Side-chain substitutions in a minibinder against a deaminase-reductase domain protein

The target is a bifunctional deaminase-reductase domain-containing protein, and the sequence used here may represent a single domain of it.

Target sequence: MSNKVVLYIAMSLDGYIARKDGSVDWLFDVEGDGGDNGYAAFYQTIGTVVMGRTTYEDVLKLSEDFPYADRPTYVLSRSEQPPAPHVQFTTEPVESLIPHLQQASDADVWIVGGGQVVQAVMEKRLLHEIEVAIIPKILGEGIPLFPEGIVPSNLKMMGTQTLGQIISIRYQVQI

The binding site combines helices, strands and loops. It offers nonpolar side chains such as Phe28, Tyr39, Val59 and Leu62, acidic ones such as Asp36, Asp58 and Glu64, and several glycines. The binder is a 64-residue miniprotein with three helices.

Starting sequence: ESSFEKQFNKIYKYMKENGMSEEDLEFIEKEFEKPKKGGDEEEVSSFLFFLFILALIFLAANRQ

Co-folded model of the target and the binder:
Amino acid sequence: MSNKVVLYIAMSLDGYIARKDGSVDWLFDVEGDGGDNGYAAFYQTIGTVVMGRTTYEDVLKLSEDFPYADRPTYVLSRSEQPPAPHVQFTTEPVESLIPHLQQASDADVWIVGGGQVVQAVMEKRLLHEIEVAIIPKILGEGIPLFPEGIVPSNLKMMGTQTLGQIISIRYQVQI
Amino acid sequence: ESSFEKQFNKIYKYMKENGMSEEDLEFIEKEFEKPKKGGDEEEVSSFLFFLFILALIFLAANRQ
């Protein structure tokens, strides 16, 4: 079986990943499973990590230790970059890079973000699976996971998991 | 200072530097300091993971 290219994200019931004003309360006042809400199990399915340069820079600033040090990690950049610990920079476009990584990886390829990388991967029909945690909130507005104009896609539900008040759903993206 | 406190402090500092309001910073600080159900390490790790993800989202949104 071929490795999948996957997105792993949380959103409100009405499809937002963030409030416009940046307030954070909606994610923290919900009852989960009392543990990591399935993250360790998800991460065990991942062989390769991919992110944009801005996301990489934020990860470095937010982390004591690089959180993906035990996986090959690729950082997309428009220009050549000097070597750095734990990552390989690349100027390859996603339509060349992602199929190569999918073939070479020991397991699934995780697209961490940012939004431009995710959008590009979706527009090139390179995204295979979405694992989404539905937070039991209606935000009414915010930053959508799927902005208006995103490429239409059909989804097949592959499984669900209840994590306290959170429902995690794994969807296969139909080509 | 524990490894969890170091991790929280890095997130807190960077969010503050990038314009998170004092109200929101107080909120996440209060949430970090609350007693956690179950094992301390597992719940604290889960909290820090979600805060990390939320921080990435906030930073992306703040740049637009």

All structures and binding effects described here are computed, and none has been measured. Each round makes substitutions in the template, the best design up to that point, and is judged against it.

Round 1 makes the substitution F58Y, which is computed to be strongly unfavorable. In the template, Phe58 of the binder's third helix lies against the target's Gly22. The variant has no reliably predicted binding mode. Glycine lets a ring approach the backbone closely, so there may be little room for an added hydroxyl.

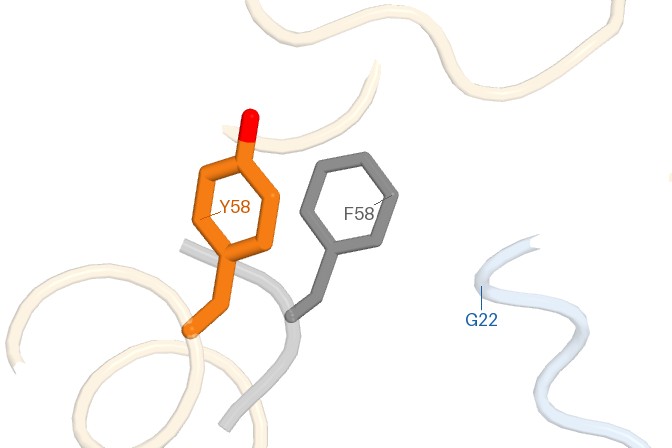
F58Y, overlaid on the template's pose near target Gly22, with the old side chain gray, the new one orange and target residues blue. In every panel, a dashed line is a polar contact in that particular model; the description keeps to bonds found in a majority of the models.

Round 2 combines K10N+F58M, and the computed effect is again highly unfavorable. Lys10, in the binder's first helix, normally rests on target Ser63 and Glu64 and hydrogen-bonds to the Ser63 backbone. Asparagine is shorter and uncharged, while methionine lacks the flat face that Phe58 presents to the target's Gly22. Either change could explain why the variant cannot be placed with confidence.

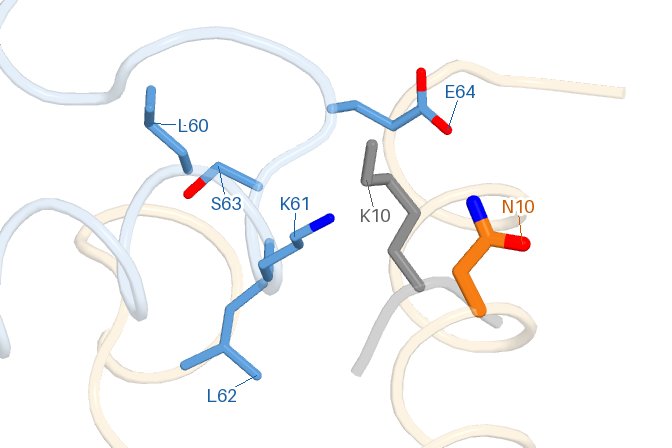
K10N, overlaid on the template's pose beside target residues Leu60 to Glu64.

In round 3, F47W+F49R is computed to be very unfavorable. Both positions are in the third helix, where Phe47 has no consistent contact with the target and Phe49 leans on the target's Tyr39. The pair adds bulk at one position and positive charge at the other, but without a dependable model of the complex the cause remains open.

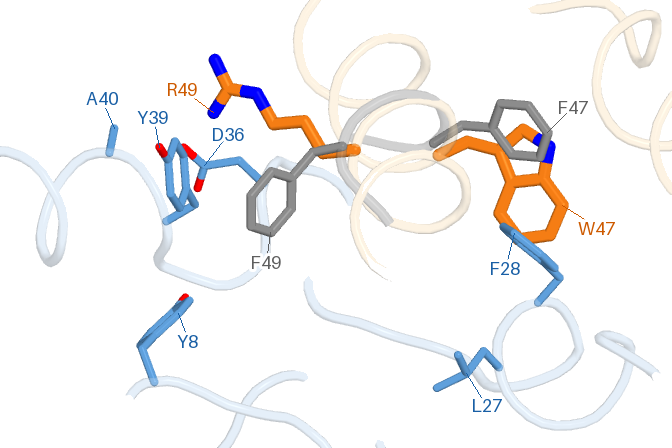
F47W+F49R, overlaid on the template's pose near target Phe28, Asp36 and Tyr39.

For A55V+L56P, in round 4, the computed outcome is strongly unfavorable. The binder's Ala55 touches target Leu62, and its Leu56 sits against target Asp58, Val59 and Leu62. No convincing complex emerges for the variant. Proline cannot donate a backbone hydrogen bond and may distort the third helix, although the branched valine could also crowd the interface.

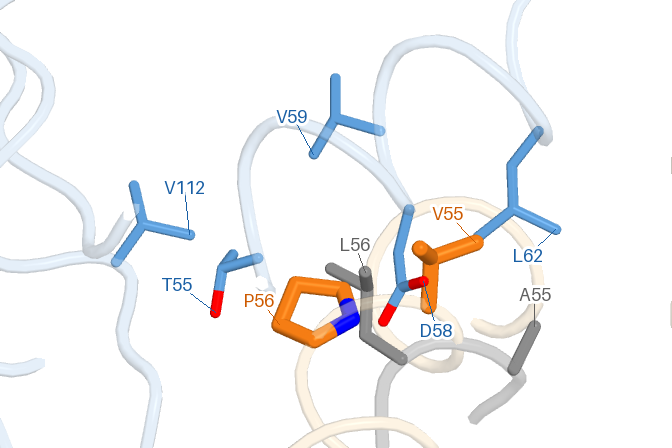
A55V+L56P, overlaid on the template's pose beside target Asp58, Val59 and Leu62.

Round 5 introduces A60E, a substitution computed to be strongly favorable. Ala60, late in the third helix, makes no lasting contact with the target. Glutamate reaches the target's Gly114 and forms a hydrogen bond with the backbone of Gly115. Elsewhere, binder Phe58 gains contact with target Val24, and binder Ser46 leaves target Asp36.

Gly115 lies at the start of a target helix, where free backbone NH groups commonly welcome a negative charge. A carboxylate anchored there is a plausible source of the predicted gain. This variant becomes the template.

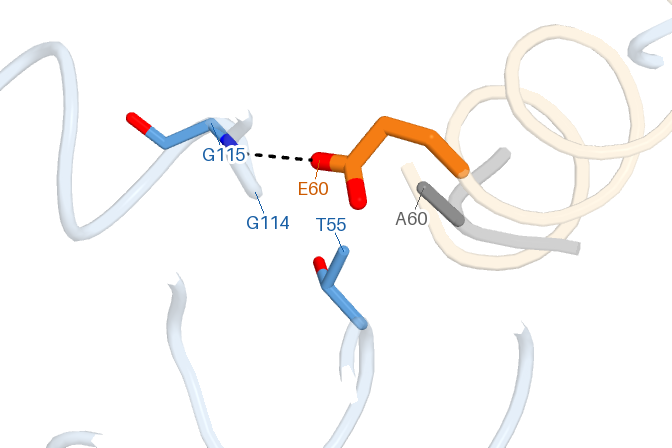
A60E with target Thr55, Gly114 and Gly115.

Round 6 tests F27I+F49D, and the pair is computed to be favorable. Ile27, in the binder's second helix, keeps the contact that phenylalanine made with target Phe28, and Asp49 likewise stays against target Tyr39. Binder Phe47 and Phe50 now meet the target's Phe28, and Ser46 returns to its Asp36. Binder Asp24 and Ile57 lose touch with target Phe28 and Val24, respectively.

Neither substituted position apparently needs an aromatic ring. The benefit may come from the surrounding repacking, but it cannot be assigned to either substitution alone. Both are carried forward.

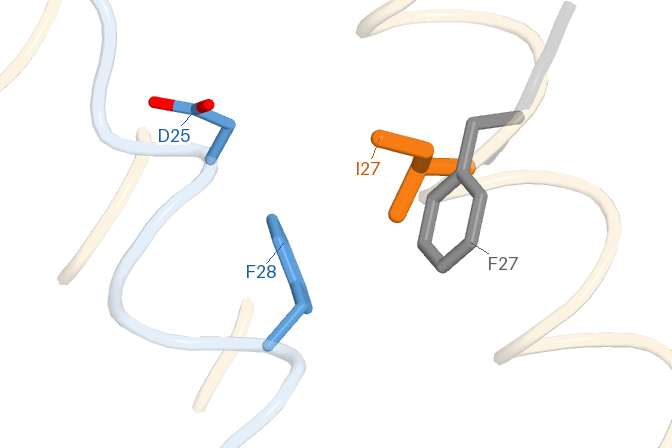
F27I with target Asp25 and Phe28.

A61S, the substitution in round 7, is computed to be highly unfavorable. The binder's Ala61 only grazes target Ala18, Gly22 and Ile143, yet with serine the position of the binder becomes uncertain. Such light contacts do not explain so large an effect, though a hydroxyl might be poorly satisfied among these nonpolar neighbors.

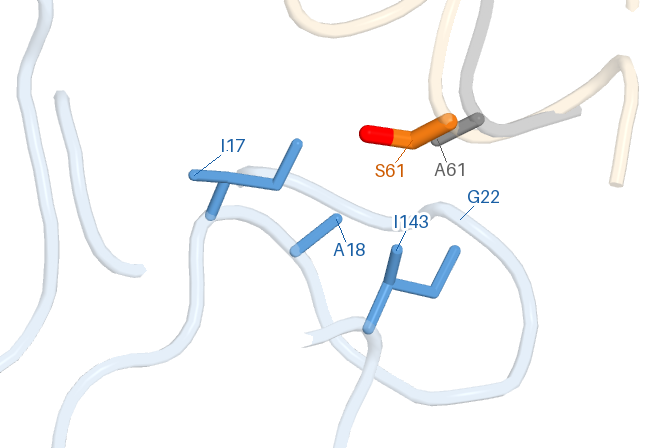
A61S, overlaid on the template's pose near target Ile17, Ala18, Gly22 and Ile143.

Round 8 pairs F52Y+N62H, with a computed result that is strongly unfavorable. The binder's Phe52 lies against a mostly nonpolar patch of target Val59, Leu62, Ser63 and Pro67, while its Asn62 skims target Asp21 and Gly22. The variant yields no trustworthy arrangement. Burying the tyrosine hydroxyl could be costly, as could fitting a histidine ring beside the target loop.

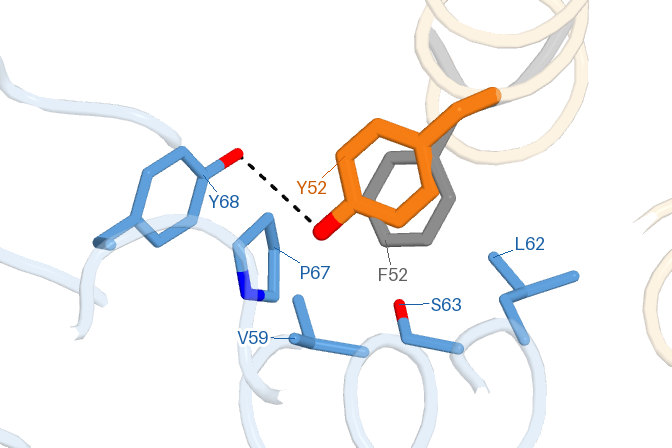
F52Y with target Val59, Leu62, Ser63, Pro67 and Tyr68.

In round 9, K10R+N62R is computed to be very unfavorable. The binder's Arg10 keeps lysine's hydrogen bond to the target's Ser63 backbone and adds bonds to the backbone of Leu60 and Lys61. Binder Arg62 presses on target Gly22, which asparagine only brushed. Among other shifts, binder Lys6 loses target Glu64 and binder Ile57 loses target Ile17. The contacts do not clearly account for the result, and they show that extra hydrogen bonds need not improve predicted binding.

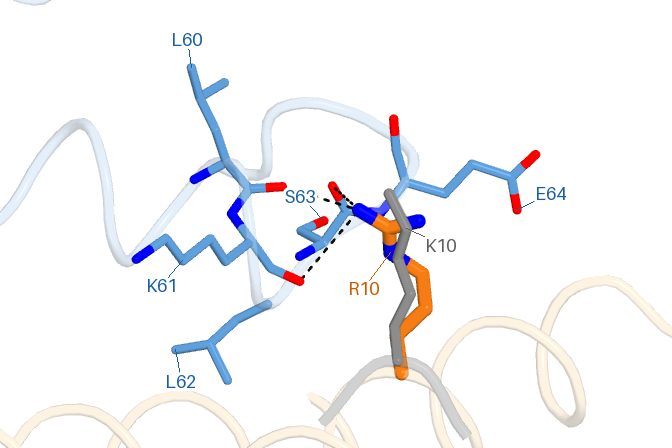
K10R with target residues Leu60 to Glu64.

Round 10 brings K10E+A61V, also computed to be strongly unfavorable, and no credible bound structure is obtained. Glutamate at binder position 10 cannot donate lysine's hydrogen bond to the target's Ser63 backbone, and it would bring negative charge near target Glu64. Valine adds bulk where Ala61 lightly touches target Ala18, Gly22 and Ile143. Together with A61S, this suggests that position 61 has little spare room, though the charge reversal might be sufficient by itself.

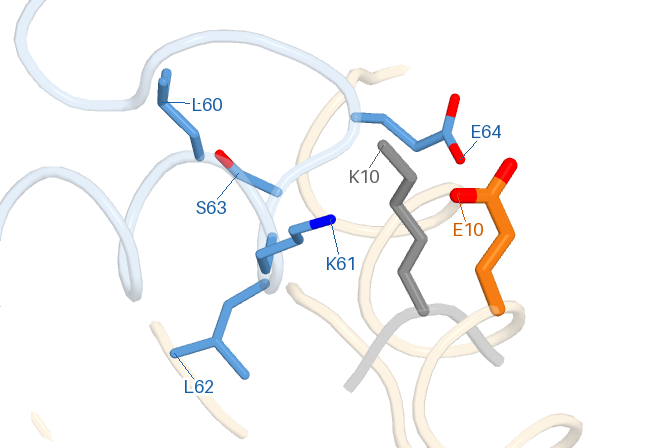
K10E, overlaid on the template's pose beside target Lys61, Ser63 and Glu64.

The combination in round 11, S46Y+F52I, is computed to be favorable. Ser46, early in the third helix, touches target Gly35 and Asp36, whereas tyrosine extends across Asp36, Tyr39 and Ala40. Ile52 retains only target Leu62 from the patch that phenylalanine covered. Binder Lys37 gains a backbone-to-backbone hydrogen bond with target Gly34, and binder Lys10 now meets target Lys61. Binder Phe47 and Phe50 withdraw from target Phe28.

The broad tyrosine ring may fill surface that serine cannot reach, while isoleucine keeps position 52 nonpolar. Their separate contributions are unknown, and both enter the template.

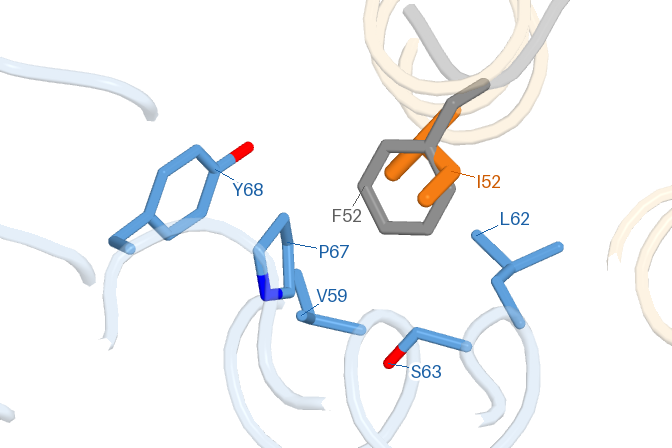
F52I with target Val59, Leu62, Ser63, Pro67 and Tyr68.

Round 12 makes D24E+F47L, which is computed to be unfavorable. Asp24, in the second helix, hydrogen-bonds to target Ser23. Glutamate bonds instead to the backbone of target Val24 and Asp25, and remains near the like charge of Asp25. Binder Leu47 skirts target Gly35 and Asp36 much as phenylalanine did. The binder loses its Lys37 bond to target Gly34 and its Glu31 contact with target Phe28, which may outweigh the contacts gained.

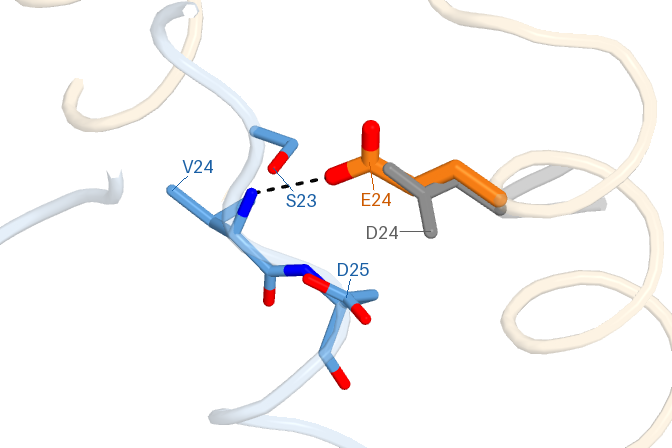
D24E with target Ser23, Val24 and Asp25.

In round 13, K10R+Y14V is computed to be roughly neutral. Binder Arg10 hydrogen-bonds to the backbone of target Leu60 and Lys61 instead of Ser63. Val14, in the first helix, still touches target Lys61 and Leu62 but gives up tyrosine's hydrogen bond to target Asp58. That bond may be dispensable, or arginine may compensate for its loss. The template keeps Lys10 and Tyr14.

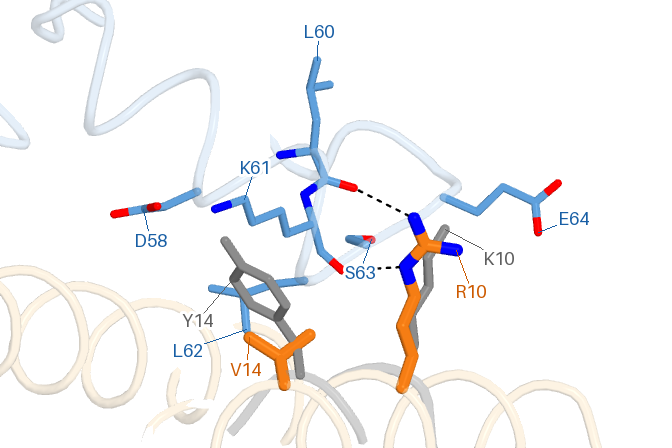
K10R+Y14V with target Asp58 and residues Leu60 to Glu64.

Little computed change follows from K10R+I53V in round 14. Arginine makes the same backbone bonds as in the previous round, and binder Val53, though smaller than isoleucine, still reaches target Trp110. Neither substitution is kept. Since K10R appears tolerated in these pairs, N62R becomes the likelier cause of the decline in round 9, although the template was different then.

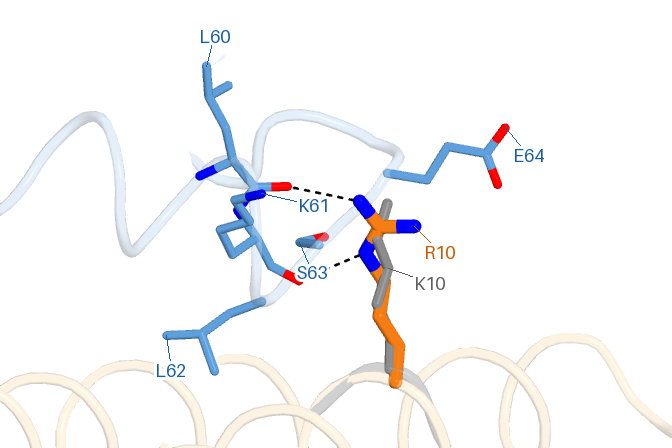
K10R with target Leu60, Lys61, Leu62, Ser63 and Glu64.

Round 15 tests L59H alone, and it is computed to be strongly unfavorable. The binder's Leu59 rests against target Asp58. Histidine forms a hydrogen bond with that aspartate, but the salt bridge from binder Arg63 to the same residue disappears, as does the contact of binder Lys10 with target Lys61. A likely reading is that histidine competes with arginine for the carboxylate while also removing nonpolar packing.

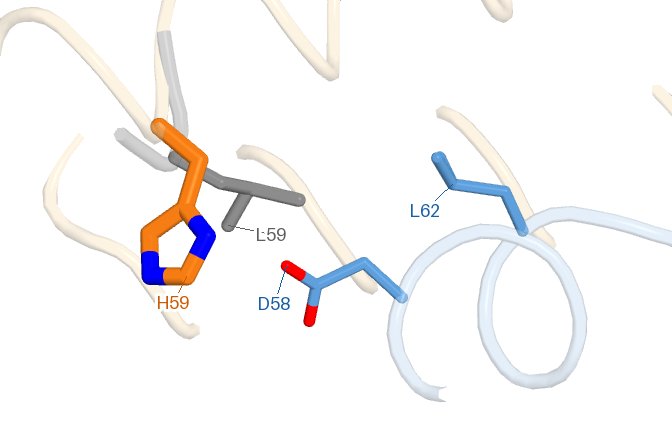
L59H with target Asp58 and Leu62.

K10R+F50Y, in round 16, is computed to be about neutral. The binder's Phe50 touches target Tyr39, and tyrosine adds contact with target Asp36 and a hydrogen bond to Asn37. Arg10 again bonds to the backbone of target Leu60 and Lys61, while binder Lys6 and Glu31 lose target Glu64 and Phe28, respectively. The new polar contacts may simply repay the cost of shedding water. The template is unchanged.

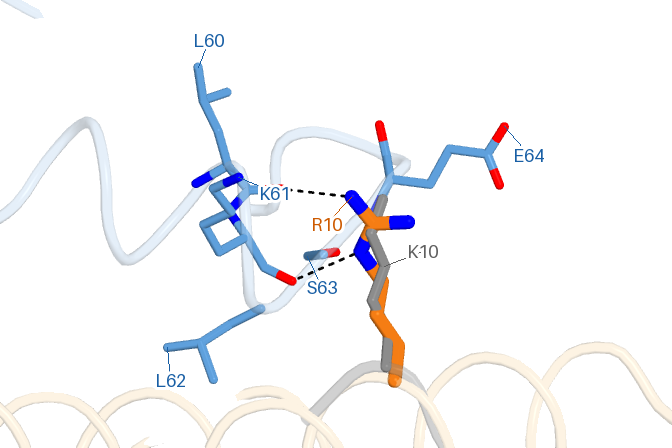
K10R beside the target segment from Leu60 to Glu64.

Round 17 combines D24E+F50H, and the computed effect is highly unfavorable. Binder Glu24 again trades the bond to target Ser23 for one to the target's Val24 backbone, still close to Asp25. Binder His50 stays on target Tyr39, but with a smaller, more polar ring, and binder Glu31 loses target Phe28. Both pairs containing D24E fare poorly. The steeper decline here may reflect weaker packing by histidine, although neither substitution is tested alone.

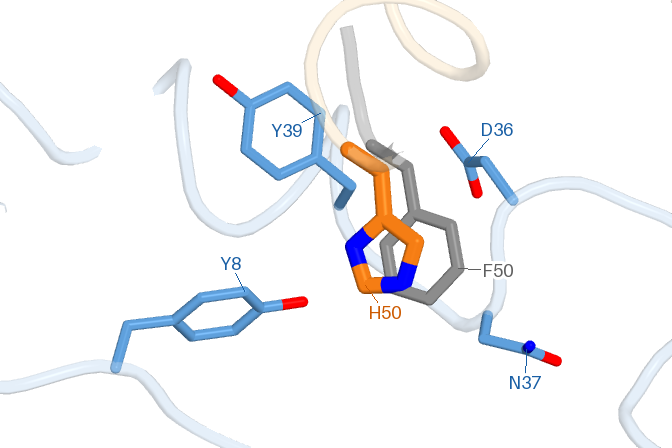
F50H with target Tyr8, Asp36, Asn37 and Tyr39.

In round 18, L51G+I57T is computed to be strongly unfavorable. In the template, binder Leu51 meets target Phe28 and binder Ile57 meets Ile9, on a target strand. The variant cannot be positioned reliably. Glycine removes a nonpolar side chain and tends to loosen a helix, while threonine puts a hydroxyl into a hydrophobic contact, so both could contribute.

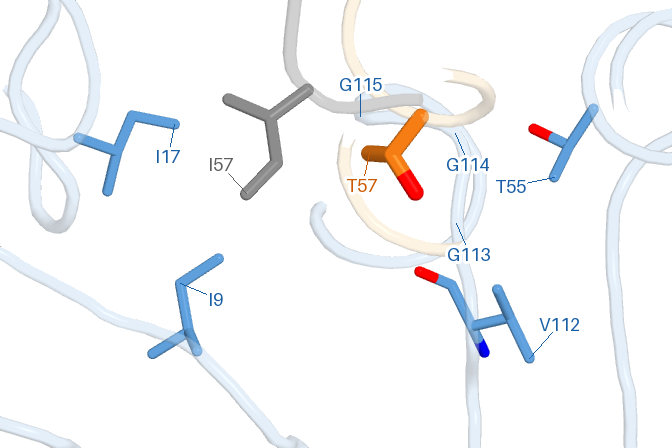
I57T, overlaid on the template's pose near target Ile9, Ile17, Thr55 and Val112 to Gly115.

Round 19 tests F47W+L51G, and the computed outcome is very unfavorable, with no well-defined complex. The binder's Phe47 has only marginal contact with target Gly35 and Asp36, so losing Leu51 from the target's Phe28 is the more obvious explanation. However, F47W also appeared in the unfavorable pair of round 3, and its bulk may matter too.

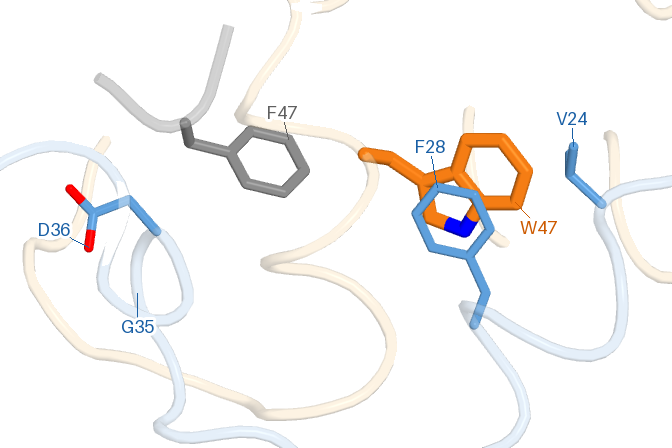
F47W, overlaid on the template's pose near target Val24, Phe28, Gly35 and Asp36.

The best design overall is the template from round 11, carrying F27I+S46Y+F49D+F52I+A60E. It is computed to be far more favorable than the starting design, and its interface is predicted with confidence.

Final sequence: ESSFEKQFNKIYKYMKENGMSEEDLEIIEKEFEKPKKGGDEEEVSYFLDFLIILALIFLEANRQ

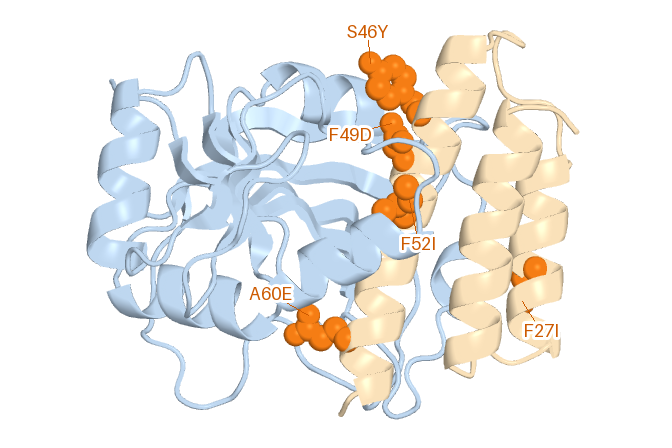
The whole final complex, with the target pale blue, the binder pale orange and side chains that differ from the start as orange spheres.

For this target, the predictions favor a largely nonpolar third helix with a few well-placed charges. The clearest preference is for glutamate at binder position 60, against the target's Gly114 and Gly115 backbone. Leucine at 59 is preferred to histidine and leaves Arg63 paired with target Asp58. Nonpolar side chains at binder positions 27, 28, 51 and 54 surround target Phe28, those at 11, 52, 55 and 56 cover target Leu62, and those at 53 and 57 reach target Trp110 and Ile9.

Near target Tyr39, the favored arrangement has tyrosine at binder position 46, aspartate at 49 and phenylalanine or tyrosine at 50, though this rests on paired substitutions. Position 10 suits lysine or arginine, long donors that reach the target backbone. Beside target Gly22, the predictions favor keeping phenylalanine at 58 and alanine at 61, since even an added hydroxyl at either is strongly unfavorable. Less directly, they argue against proline or glycine within the third helix, tryptophan at 47, larger side chains at 62 and a longer acid at 24. A new hydrogen bond appears most useful when it adds an anchor without displacing existing packing or a salt bridge.